# Mutating a minibinder against a Lactobacillus DUF1492 protein

## The target and its site

The target is a DUF1492 domain-containing protein from Lactobacillus, and the sequence used here may be a single domain of it.

Target sequence: MNINEKQTSKKVSNFMRSTINNLLNFTGNHLSDLKKPIACDIPNVDKDDPALKEYFYYLSVLDCIQKALANMTDPYKSIFMKRYIDKLTDEQVALKTNFSKTTVGRYAGYGAVEFSQRFIYYQRINHVSPVIDLIAYNK

Starting binder, a 93-residue miniprotein: MSGLEKLSKKDRKQVIELAEFSIKLIRKAKELRENGNTAFAERLEKAIESNKEEIVKIAEKSGVDASALDELEDLDDLEAMLEEVVAELKALQ

Predicted structure:
């Protein structure tokens, strides 16, 4: 079963530009906070409190996002962070990295696929439910 | 807050979601402060403020004057206004 890189990259792009904003707001964070570790463990609280079920879900997803970002490989990690966290265009990234614009575009696609694979991996091992799956497959 | 009928169906749903979530967090934050867990209450209050800012943004983009909501700092007053907003938006459905 082969990953559709183009469709996966589109799903990741939509997630990073739109869907992630609700998760950040629900946890009291901003996109720029992803440049540093966000404390997602909360001591001295009843983790089973039903009033906080949704809040803890959003924190667990956020933790999976930051783990996925932390474990991405360069140069794809650097390009992905500049593209989606710093919100730079491919042209701006090319200027800052000395890669060609064409190379930046290709590496951003590879980074999106890597992110999607690491993101689903961390959700699964951390037992996040429901899972957010950004991977698209070829028919 | 007047003019909520100006919100699109999608935006009404989003504001209801943000407001209902915030109401739950407000009630929990007050409970946590009463029990002395000030540190966690402060974390929930950050989320409450972030959700309020988003509701204000959505409202103002649609031409709704959200200044009364934006200026509320007291959690009891904020809870009451958010409950009124939810009730009004659900009545528009």
């Amino acid at each position: 079963m082969n990953i559709n890189e183009k469709q996966t990259s589109k799903k990741v792009s939509n997630f990073m530009r739109s869907t992630i904003n609700n998760l950040l707001n629900f946890t009291g964070n901003h996109l720029s906070d992803l440049k540093k570790p966000i404390a997602c463990d909360i001591p001295n609280v009843d983790k089973d409190d039903p009033a906080l079920k949704e809040y803890f879900y959003y924190l667990s997803v956020l933790d999976c996002i930051q783990k996925a970002l932390a474990n991405m490989t360069d140069p794809y990690k650097s390009i992905f962070m500049k593209r989606y966290i710093d919100k730079l265009t491919d042209e701006q990234v090319a200027l800052k990295t000395n890669f060609s614009k064409t190379t930046v575009g290709r590496y951003a696609g590879y980074g999106a696929v890597e992110f999607s694979q690491r993101f689903i991996y961390y959700q699964r091992i951390n037992h996040v439910s429901p899972v957010i799956d950004l991977i698209a497959y070829n028919k | 807050m007047s003019g909520l009928e100006k919100l699109s169906k999608k935006d009404r749903k989003q504001v209801i979601e943000l407001a209902e979530f915030s109401i739950k967090l407000i009630r929990k934050a007050k409970e946590l402060r009463e029990n002395g867990n000030t540190a966690f209450a402060e974390r929930l209050e950050k989320a409450i403020e972030s959700n309020k800012e988003e509701i204000v943004k959505i409202a103002e983009k649609s031409g709704v004057d959200a200044s009364a909501l934006d200026e509320l700092e007291d959690l009891d007053d904020l809870e009451a206004m958010l409950e009124e907003v939810v009730a009004e938006l659900k009545a528009l459905q």

The site is mostly helical. One stretch of the target supplies Asn21, Asn22, Asn25, Phe26 and Thr27, and another supplies Leu52, Glu54, Tyr55, Phe56 and Tyr58. Between them in sequence lie Ala39, Ile42, Val45 and Asp49. The surface thus mixes aromatic and aliphatic side chains with amides and acids.

The starting binder meets it with two helices. Helix 1 presents Gln14, Glu17, Leu18, Phe21, Lys24, Leu25 and Lys28, while helix 2 presents Phe40, Arg43, Leu44, Ala47, Ser50 and Glu54.

All structures here are predicted, and each effect is computed from the modelled interface rather than measured. Every variant is made from the current lead, the best binder so far, and is compared with it.

## Phenylalanine 40 to tyrosine

Mutating phenylalanine 40 to tyrosine in helix 2 lowers predicted affinity. Phe40 nestles among the target's Ile42, Val45, Leu52, Tyr55 and Phe56, whereas tyrosine keeps only Ile42 and Val45. The added hydroxyl probably fits poorly in this hydrophobic cluster. Binder Glu31 also comes close to the like-charged target Asp49.

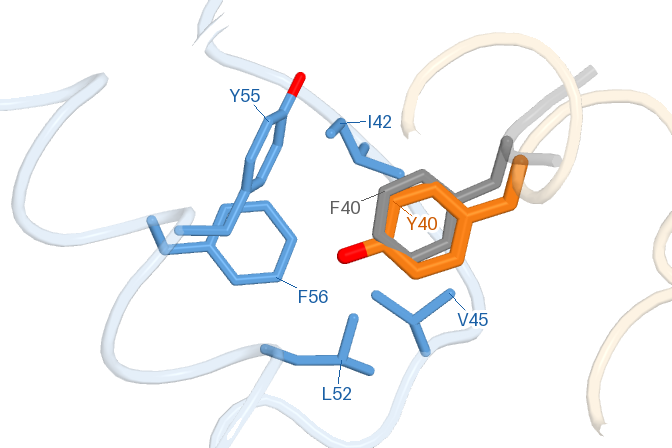
Phenylalanine 40 (gray) to tyrosine (orange), with target Ile42, Val45, Leu52, Tyr55 and Phe56 in blue. Dashes in these pictures mark polar contacts in a single prediction; the text counts only contacts that most of the models share.

## Glutamate 17 to glutamine

Changing glutamate 17 to glutamine in helix 1 leaves the prediction essentially unchanged. Both side chains rest against target Phe26, and binder Ser50 picks up a contact with target Gly28. The negative charge seems dispensable, but the starting design remains the current lead.

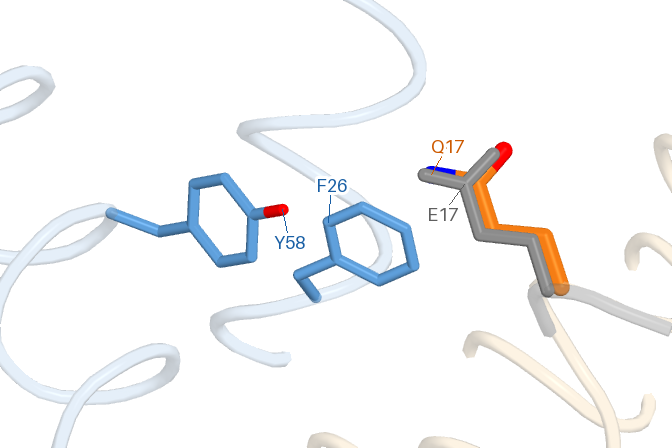
Glutamate 17 to glutamine, beside target Phe26 and Tyr58.

## Lysine 28 to asparagine and arginine 43 to leucine

The variant pairing lysine 28 to asparagine with arginine 43 to leucine comes out far behind in the prediction. In the current lead, Lys28 forms a salt bridge with target Asp49 and touches Leu52, while Arg43 hydrogen-bonds to the backbone of target Ala39 and touches Ile42. The variant cannot be placed reliably on the target, so its contacts are unknown. Losing those polar links is a plausible cause, though the two effects cannot be separated.

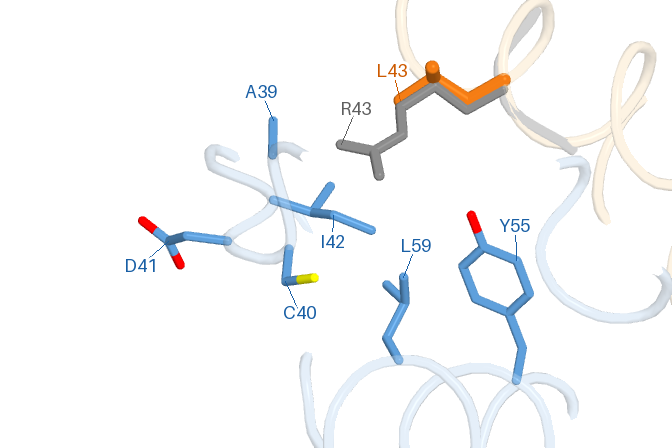
Arginine 43 to leucine, superimposed on the earlier design's pose near target Ala39, Asp41 and Ile42.

## Phenylalanine 40 to tryptophan and lysine 46 to arginine

Together, phenylalanine 40 to tryptophan and lysine 46 to arginine underperform in silico. Trp40 keeps target Ile42, Val45, Tyr55 and Phe56 but loses Leu52, and binder Glu31 again nears target Asp49. Either residue at 46 only grazes target Gly28. As with tyrosine, a larger side chain may fit less well at 40, although this pair does not isolate it.

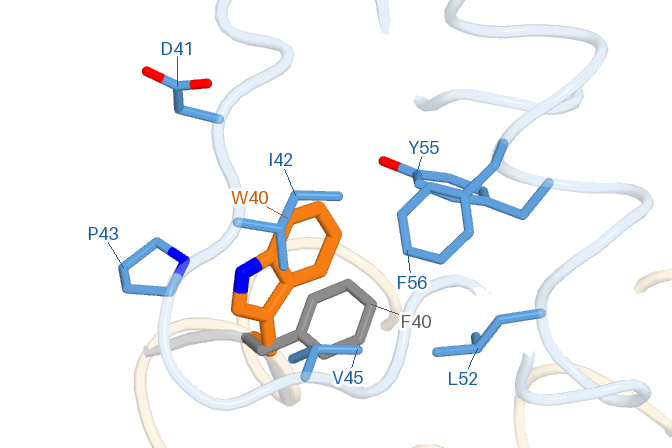
Phenylalanine 40 to tryptophan, among target Ile42, Val45, Leu52, Tyr55 and Phe56.

## Serine 22 to alanine

With serine 22 to alanine in helix 1, predicted affinity increases, and this variant becomes the current lead. Neither residue has a consistent target contact, so direct interactions do not explain the gain. Alanine favors helices more than serine does and may steady the scaffold.

Elsewhere, binder Arg43 settles against target Ala39, and binder Asn51 hydrogen-bonds to the backbone of target Asn25. Binder Glu31 approaches target Asp49 here too, so that pairing alone does not decide an outcome.

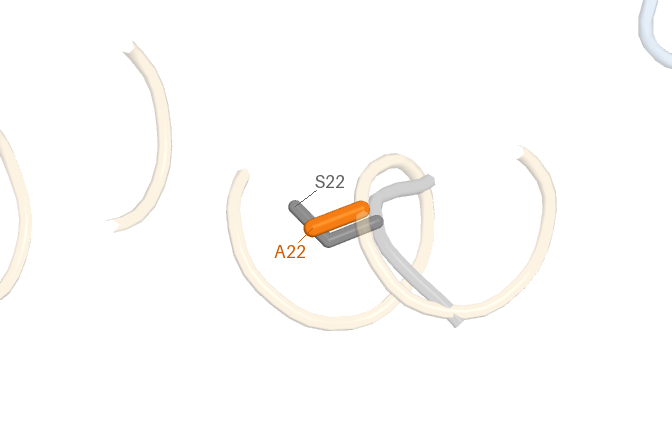
Serine 22 to alanine, with no target residue near enough to be drawn.

## Alanine 47 to leucine

Mutating alanine 47 to leucine is computed to be strongly unfavorable. The methyl group of Ala47, on helix 2, sits against target Thr27. With leucine, the prediction finds no dependable binding arrangement. A likely reading is that the chains approach too closely here to admit a larger side chain.

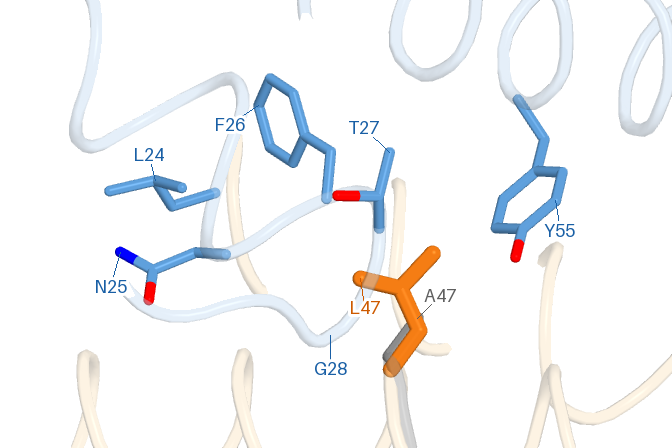
Alanine 47 to leucine, overlaid on the earlier design's pose near target Asn25, Phe26, Thr27 and Gly28.

## Glutamate 17 to phenylalanine

The glutamate 17 to phenylalanine variant is predicted to bind worse. The ring contacts target Phe26, as glutamate does, and binder Glu54 gains a hydrogen bond to target Asn25. These contacts do not account for the loss, but placing one aromatic ring beside another evidently guarantees nothing.

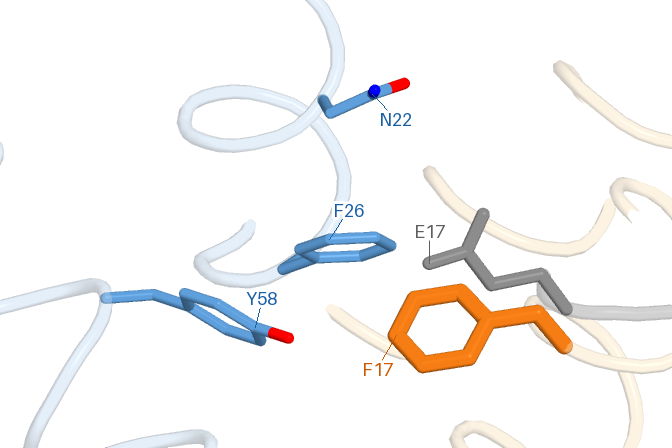
Glutamate 17 to phenylalanine, with target Asn22, Phe26 and Tyr58.

## Glutamine 14 to asparagine and glutamate 17 to glutamine

Combining glutamine 14 to asparagine with glutamate 17 to glutamine comes out ahead in the prediction, and both mutations are carried forward. Asn14 keeps the hydrogen bond to target Asn22 with a shorter side chain. Gln17 stays against target Phe26 and adds its own hydrogen bond to Asn22.

Amides both donate and accept hydrogen bonds, which may suit an asparagine partner. Gln17 alone is neutral in the starting design, hinting at a role for Asn14 or the combination, but the background has since changed.

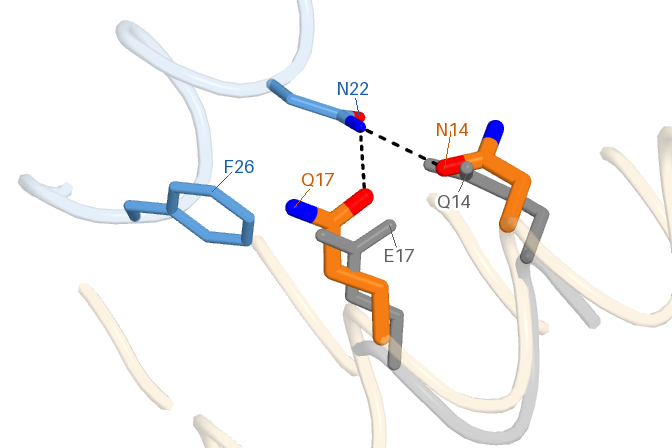
Glutamine 14 to asparagine and glutamate 17 to glutamine, facing target Asn22 and Phe26.

## Asparagine 51 to methionine

Changing asparagine 51 to methionine in helix 2 is computed to be favorable, and the mutation joins the current lead. Asn51 only brushes target Asn25 and Phe26, whereas methionine lies against both. Its long, flexible, nonpolar side chain probably fills space that asparagine leaves open. Binder Leu25 also gains contact with target Tyr55.

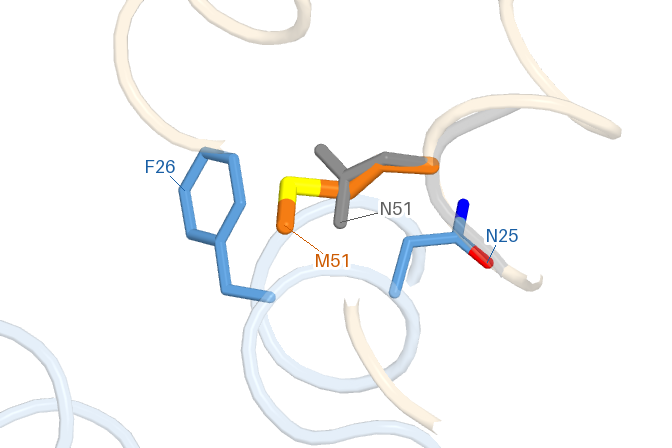
Asparagine 51 to methionine, next to target Asn25 and Phe26.

## Glutamine 17 to tyrosine

Predicted affinity decreases on mutating glutamine 17 to tyrosine. Tyrosine retains target Phe26 and adds hydrogen bonds to target Glu54 and Tyr58, while binder Leu44 gains target Leu52. However, binder Asn14 loses its bond to target Asn22, and binder Met51 and Glu54 lose their packing against target Asn25. The new bonds seem to come at the expense of the fit along the target's asparagines.

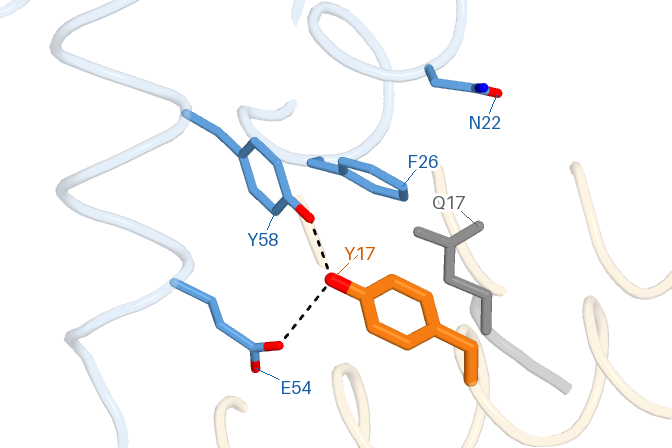
Glutamine 17 to tyrosine, with target Asn22, Phe26, Glu54 and Tyr58.

## Methionine 51 to leucine

The methionine 51 to leucine variant underperforms the current lead in silico. Leucine still reaches target Asn25 and Phe26, but binder Leu25 loses target Tyr55. Since both side chains are hydrophobic, shape is the likelier difference: unbranched methionine may adapt to this surface more easily than branched leucine.

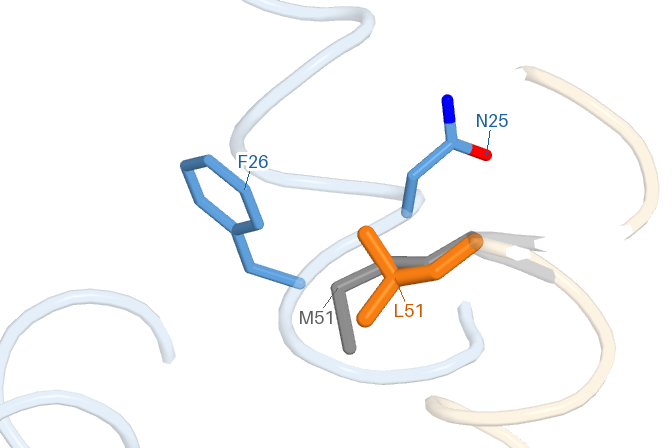
Methionine 51 to leucine, beside target Asn25 and Phe26.

## Lysine 28 to arginine and leucine 44 to tryptophan

With lysine 28 to arginine and leucine 44 to tryptophan, the design is predicted to bind much worse. Arg28 preserves the salt bridge to target Asp49 but gives up Leu52. Where Leu44 touches target Tyr55, tryptophan also reaches Ala51 and Leu52.

Binder Gln17 and Ser50 gain hydrogen bonds to target Asn22 and Asn25, respectively, but binder Arg43 and Glu54 lose theirs to target Ala39 and Asn25. Binder Leu25 also leaves target Tyr55. The bulky indole may shift the whole interface, though neither mutation is tested alone.

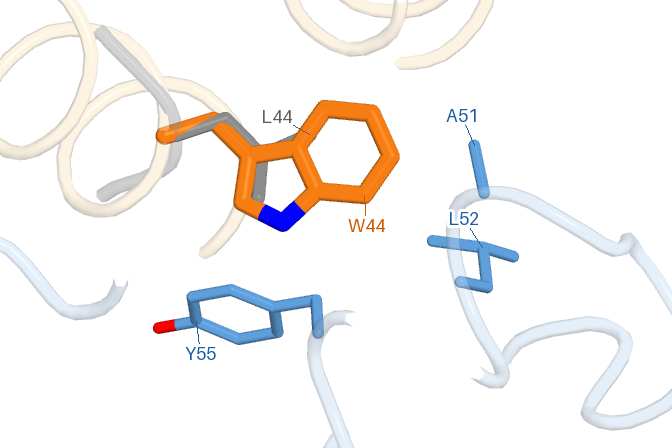
Leucine 44 to tryptophan, with target Ala51, Leu52 and Tyr55.

## Glutamine 17 to serine

Shortening glutamine 17 to serine makes no clear difference in the prediction, so the current lead stands. Serine scarcely reaches target Phe26, suggesting that glutamine's contact with that ring contributes little. Binder Lys28 adds packing against target Asp49, while binder Glu54 loses its hydrogen bond to target Asn25.

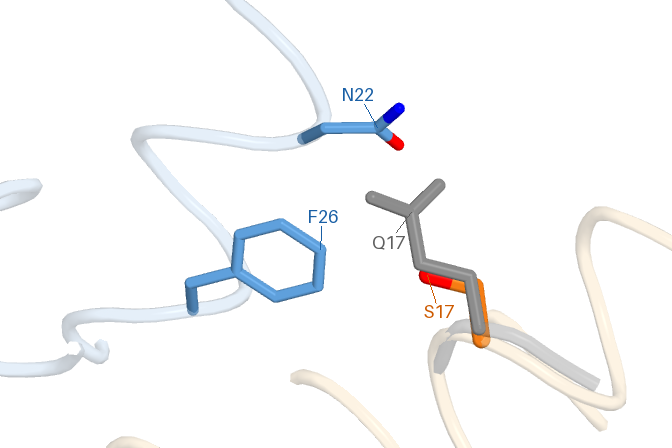
Glutamine 17 to serine, near target Asn22 and Phe26.

## Phenylalanine 21 to aspartate

Mutating phenylalanine 21 to aspartate decreases predicted affinity sharply. From helix 1, Phe21 lies among target Phe26, Glu54, Tyr55 and Tyr58. Aspartate keeps only the packing with Phe26 and puts a negative charge near target Glu54. Binder Gln17 and Leu18 also lose target Phe26, and binder Asn14 loses target Asn22. Lost aromatic packing and charge repulsion probably combine to loosen this helix from the site.

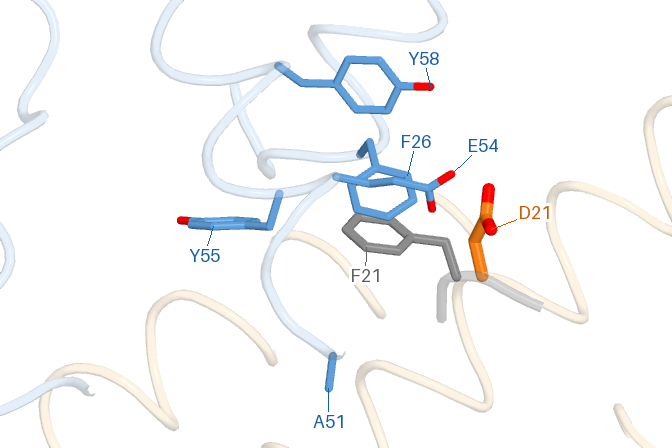
Phenylalanine 21 to aspartate, among target Phe26, Glu54, Tyr55 and Tyr58.

## Glutamine 17 to isoleucine

The glutamine 17 to isoleucine variant comes out level in the prediction and is not kept. Isoleucine takes over the contact with target Phe26. As with serine, binder Lys28 gains packing against target Asp49, and binder Glu54 loses its bond to target Asn25. Polarity appears to matter little at position 17.

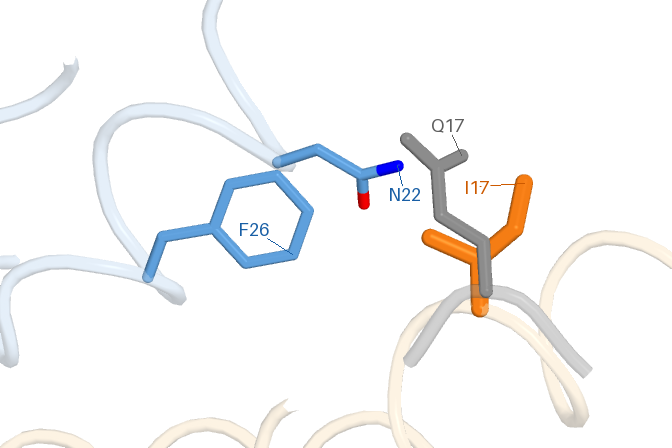
Glutamine 17 to isoleucine, alongside target Asn22 and Phe26.

## Glutamine 17 to phenylalanine and arginine 43 to tyrosine

Pairing glutamine 17 to phenylalanine with arginine 43 to tyrosine is computed to be unfavorable. Phe17 maintains contact with target Phe26, while Tyr43 trades the backbone hydrogen bond to target Ala39 for contact with Ile42. Binder Leu44 gains target Leu52, and binder Asn14 loses its bond to target Asn22. The result agrees with the other aromatic mutations at 17, but Tyr43 may also contribute.

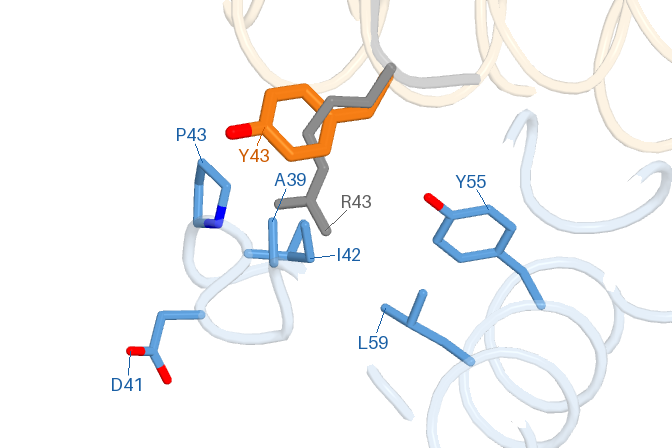
Arginine 43 to tyrosine, near target Ala39, Asp41, Ile42 and Pro43.

## Arginine 43 to lysine

Changing arginine 43 to lysine is computed to be about neutral, and arginine stays. Lysine rests against target Ile42 instead of bonding to the Ala39 backbone. That hydrogen bond therefore seems replaceable, at least when a long, positively charged side chain remains.

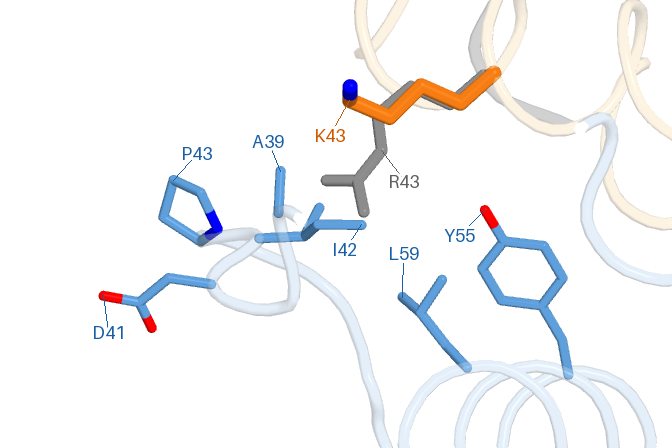
Arginine 43 to lysine, with target Ala39, Asp41, Ile42 and Pro43.

## Phenylalanine 21 to tyrosine

The phenylalanine 21 to tyrosine variant falls behind in the prediction. Tyrosine keeps target Phe26, Glu54 and Tyr58 and hydrogen-bonds to the target backbone at Phe26 and Tyr55, but loses the packing against Tyr55. Although binder Leu44 gains target Leu52, binder Gln17 leaves target Phe26, and binder Asn14 and Glu54 lose their bonds to target Asn22 and Asn25. Accommodating the hydroxyl apparently costs more than its hydrogen bonds return.

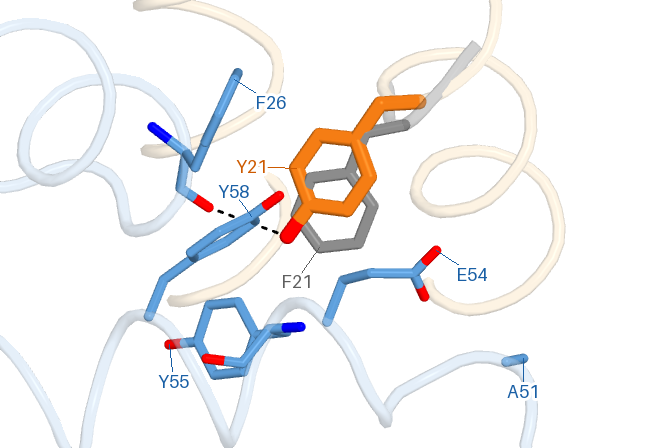
Phenylalanine 21 to tyrosine, among target Phe26, Glu54, Tyr55 and Tyr58.

## Lysine 46 to asparagine

Mutating lysine 46 to asparagine leaves predicted affinity about where it is, and the mutation is not adopted. Both residues merely skim target Gly28, as expected of a peripheral position. Binder Glu54 loses its hydrogen bond to target Asn25 without evident cost.

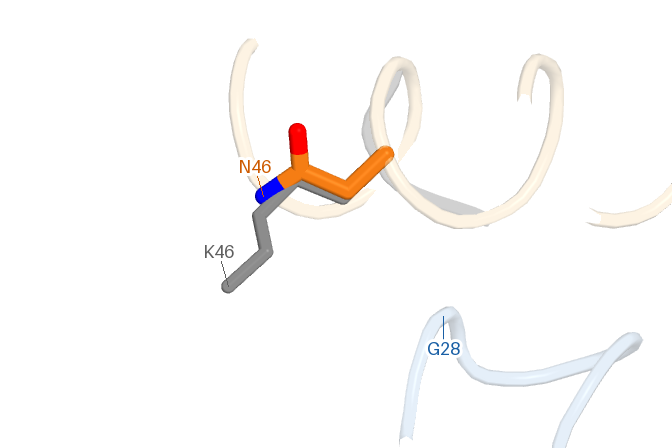
Lysine 46 to asparagine, near target Gly28.

## The final design

The best design overall carries serine 22 to alanine, glutamine 14 to asparagine, glutamate 17 to glutamine and asparagine 51 to methionine. It is predicted to bind far better than the starting design, and its interface is modelled with confidence.

Final sequence: MSGLEKLSKKDRKNVIQLAEFAIKLIRKAKELRENGNTAFAERLEKAIESMKEEIVKIAEKSGVDASALDELEDLDDLEAMLEEVVAELKALQ

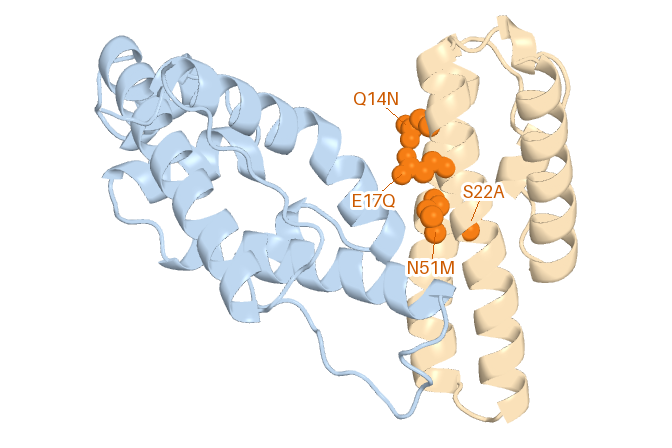
The final complex, with the target in pale blue, the binder in pale orange and the side chains that differ from the start as orange spheres.

## What this target wants from a binder

The predictions favor an interface built around the binder's Phe21 and Phe40. Phe21 fits among target Phe26, Glu54, Tyr55 and Tyr58, and Phe40 among target Val45, Leu52, Tyr55 and Phe56. Binder Leu18, Leu25 and Leu44 extend this hydrophobic surface. Small alanine is preferred at binder position 47, and flexible methionine is preferred to asparagine or leucine at 51. Away from direct contact, alanine does better than serine at 22.

Polar contacts surround this core in the favored design. Binder Asn14 bonds to target Asn22, binder Glu54 to target Asn21 and Asn25, and binder Lys24 and Lys28 pair with target Glu54 and Asp49, respectively, although their individual contributions are untested. On the binder, position 43 accepts arginine or lysine, 46 accepts lysine or asparagine, and 17 accepts glutamine, serine or isoleucine.

The predictions disfavor aromatic rings at 17, tyrosine in place of either phenylalanine and, most strongly, aspartate at 21 or leucine at 47. Removing the positive charges at 28 and 43 together is also very costly, as is Trp44 paired with Arg28, and Trp40 paired with Arg46 is unfavorable too. New contacts at a mutated residue can come with losses elsewhere, so each mutation is best judged across the whole interface.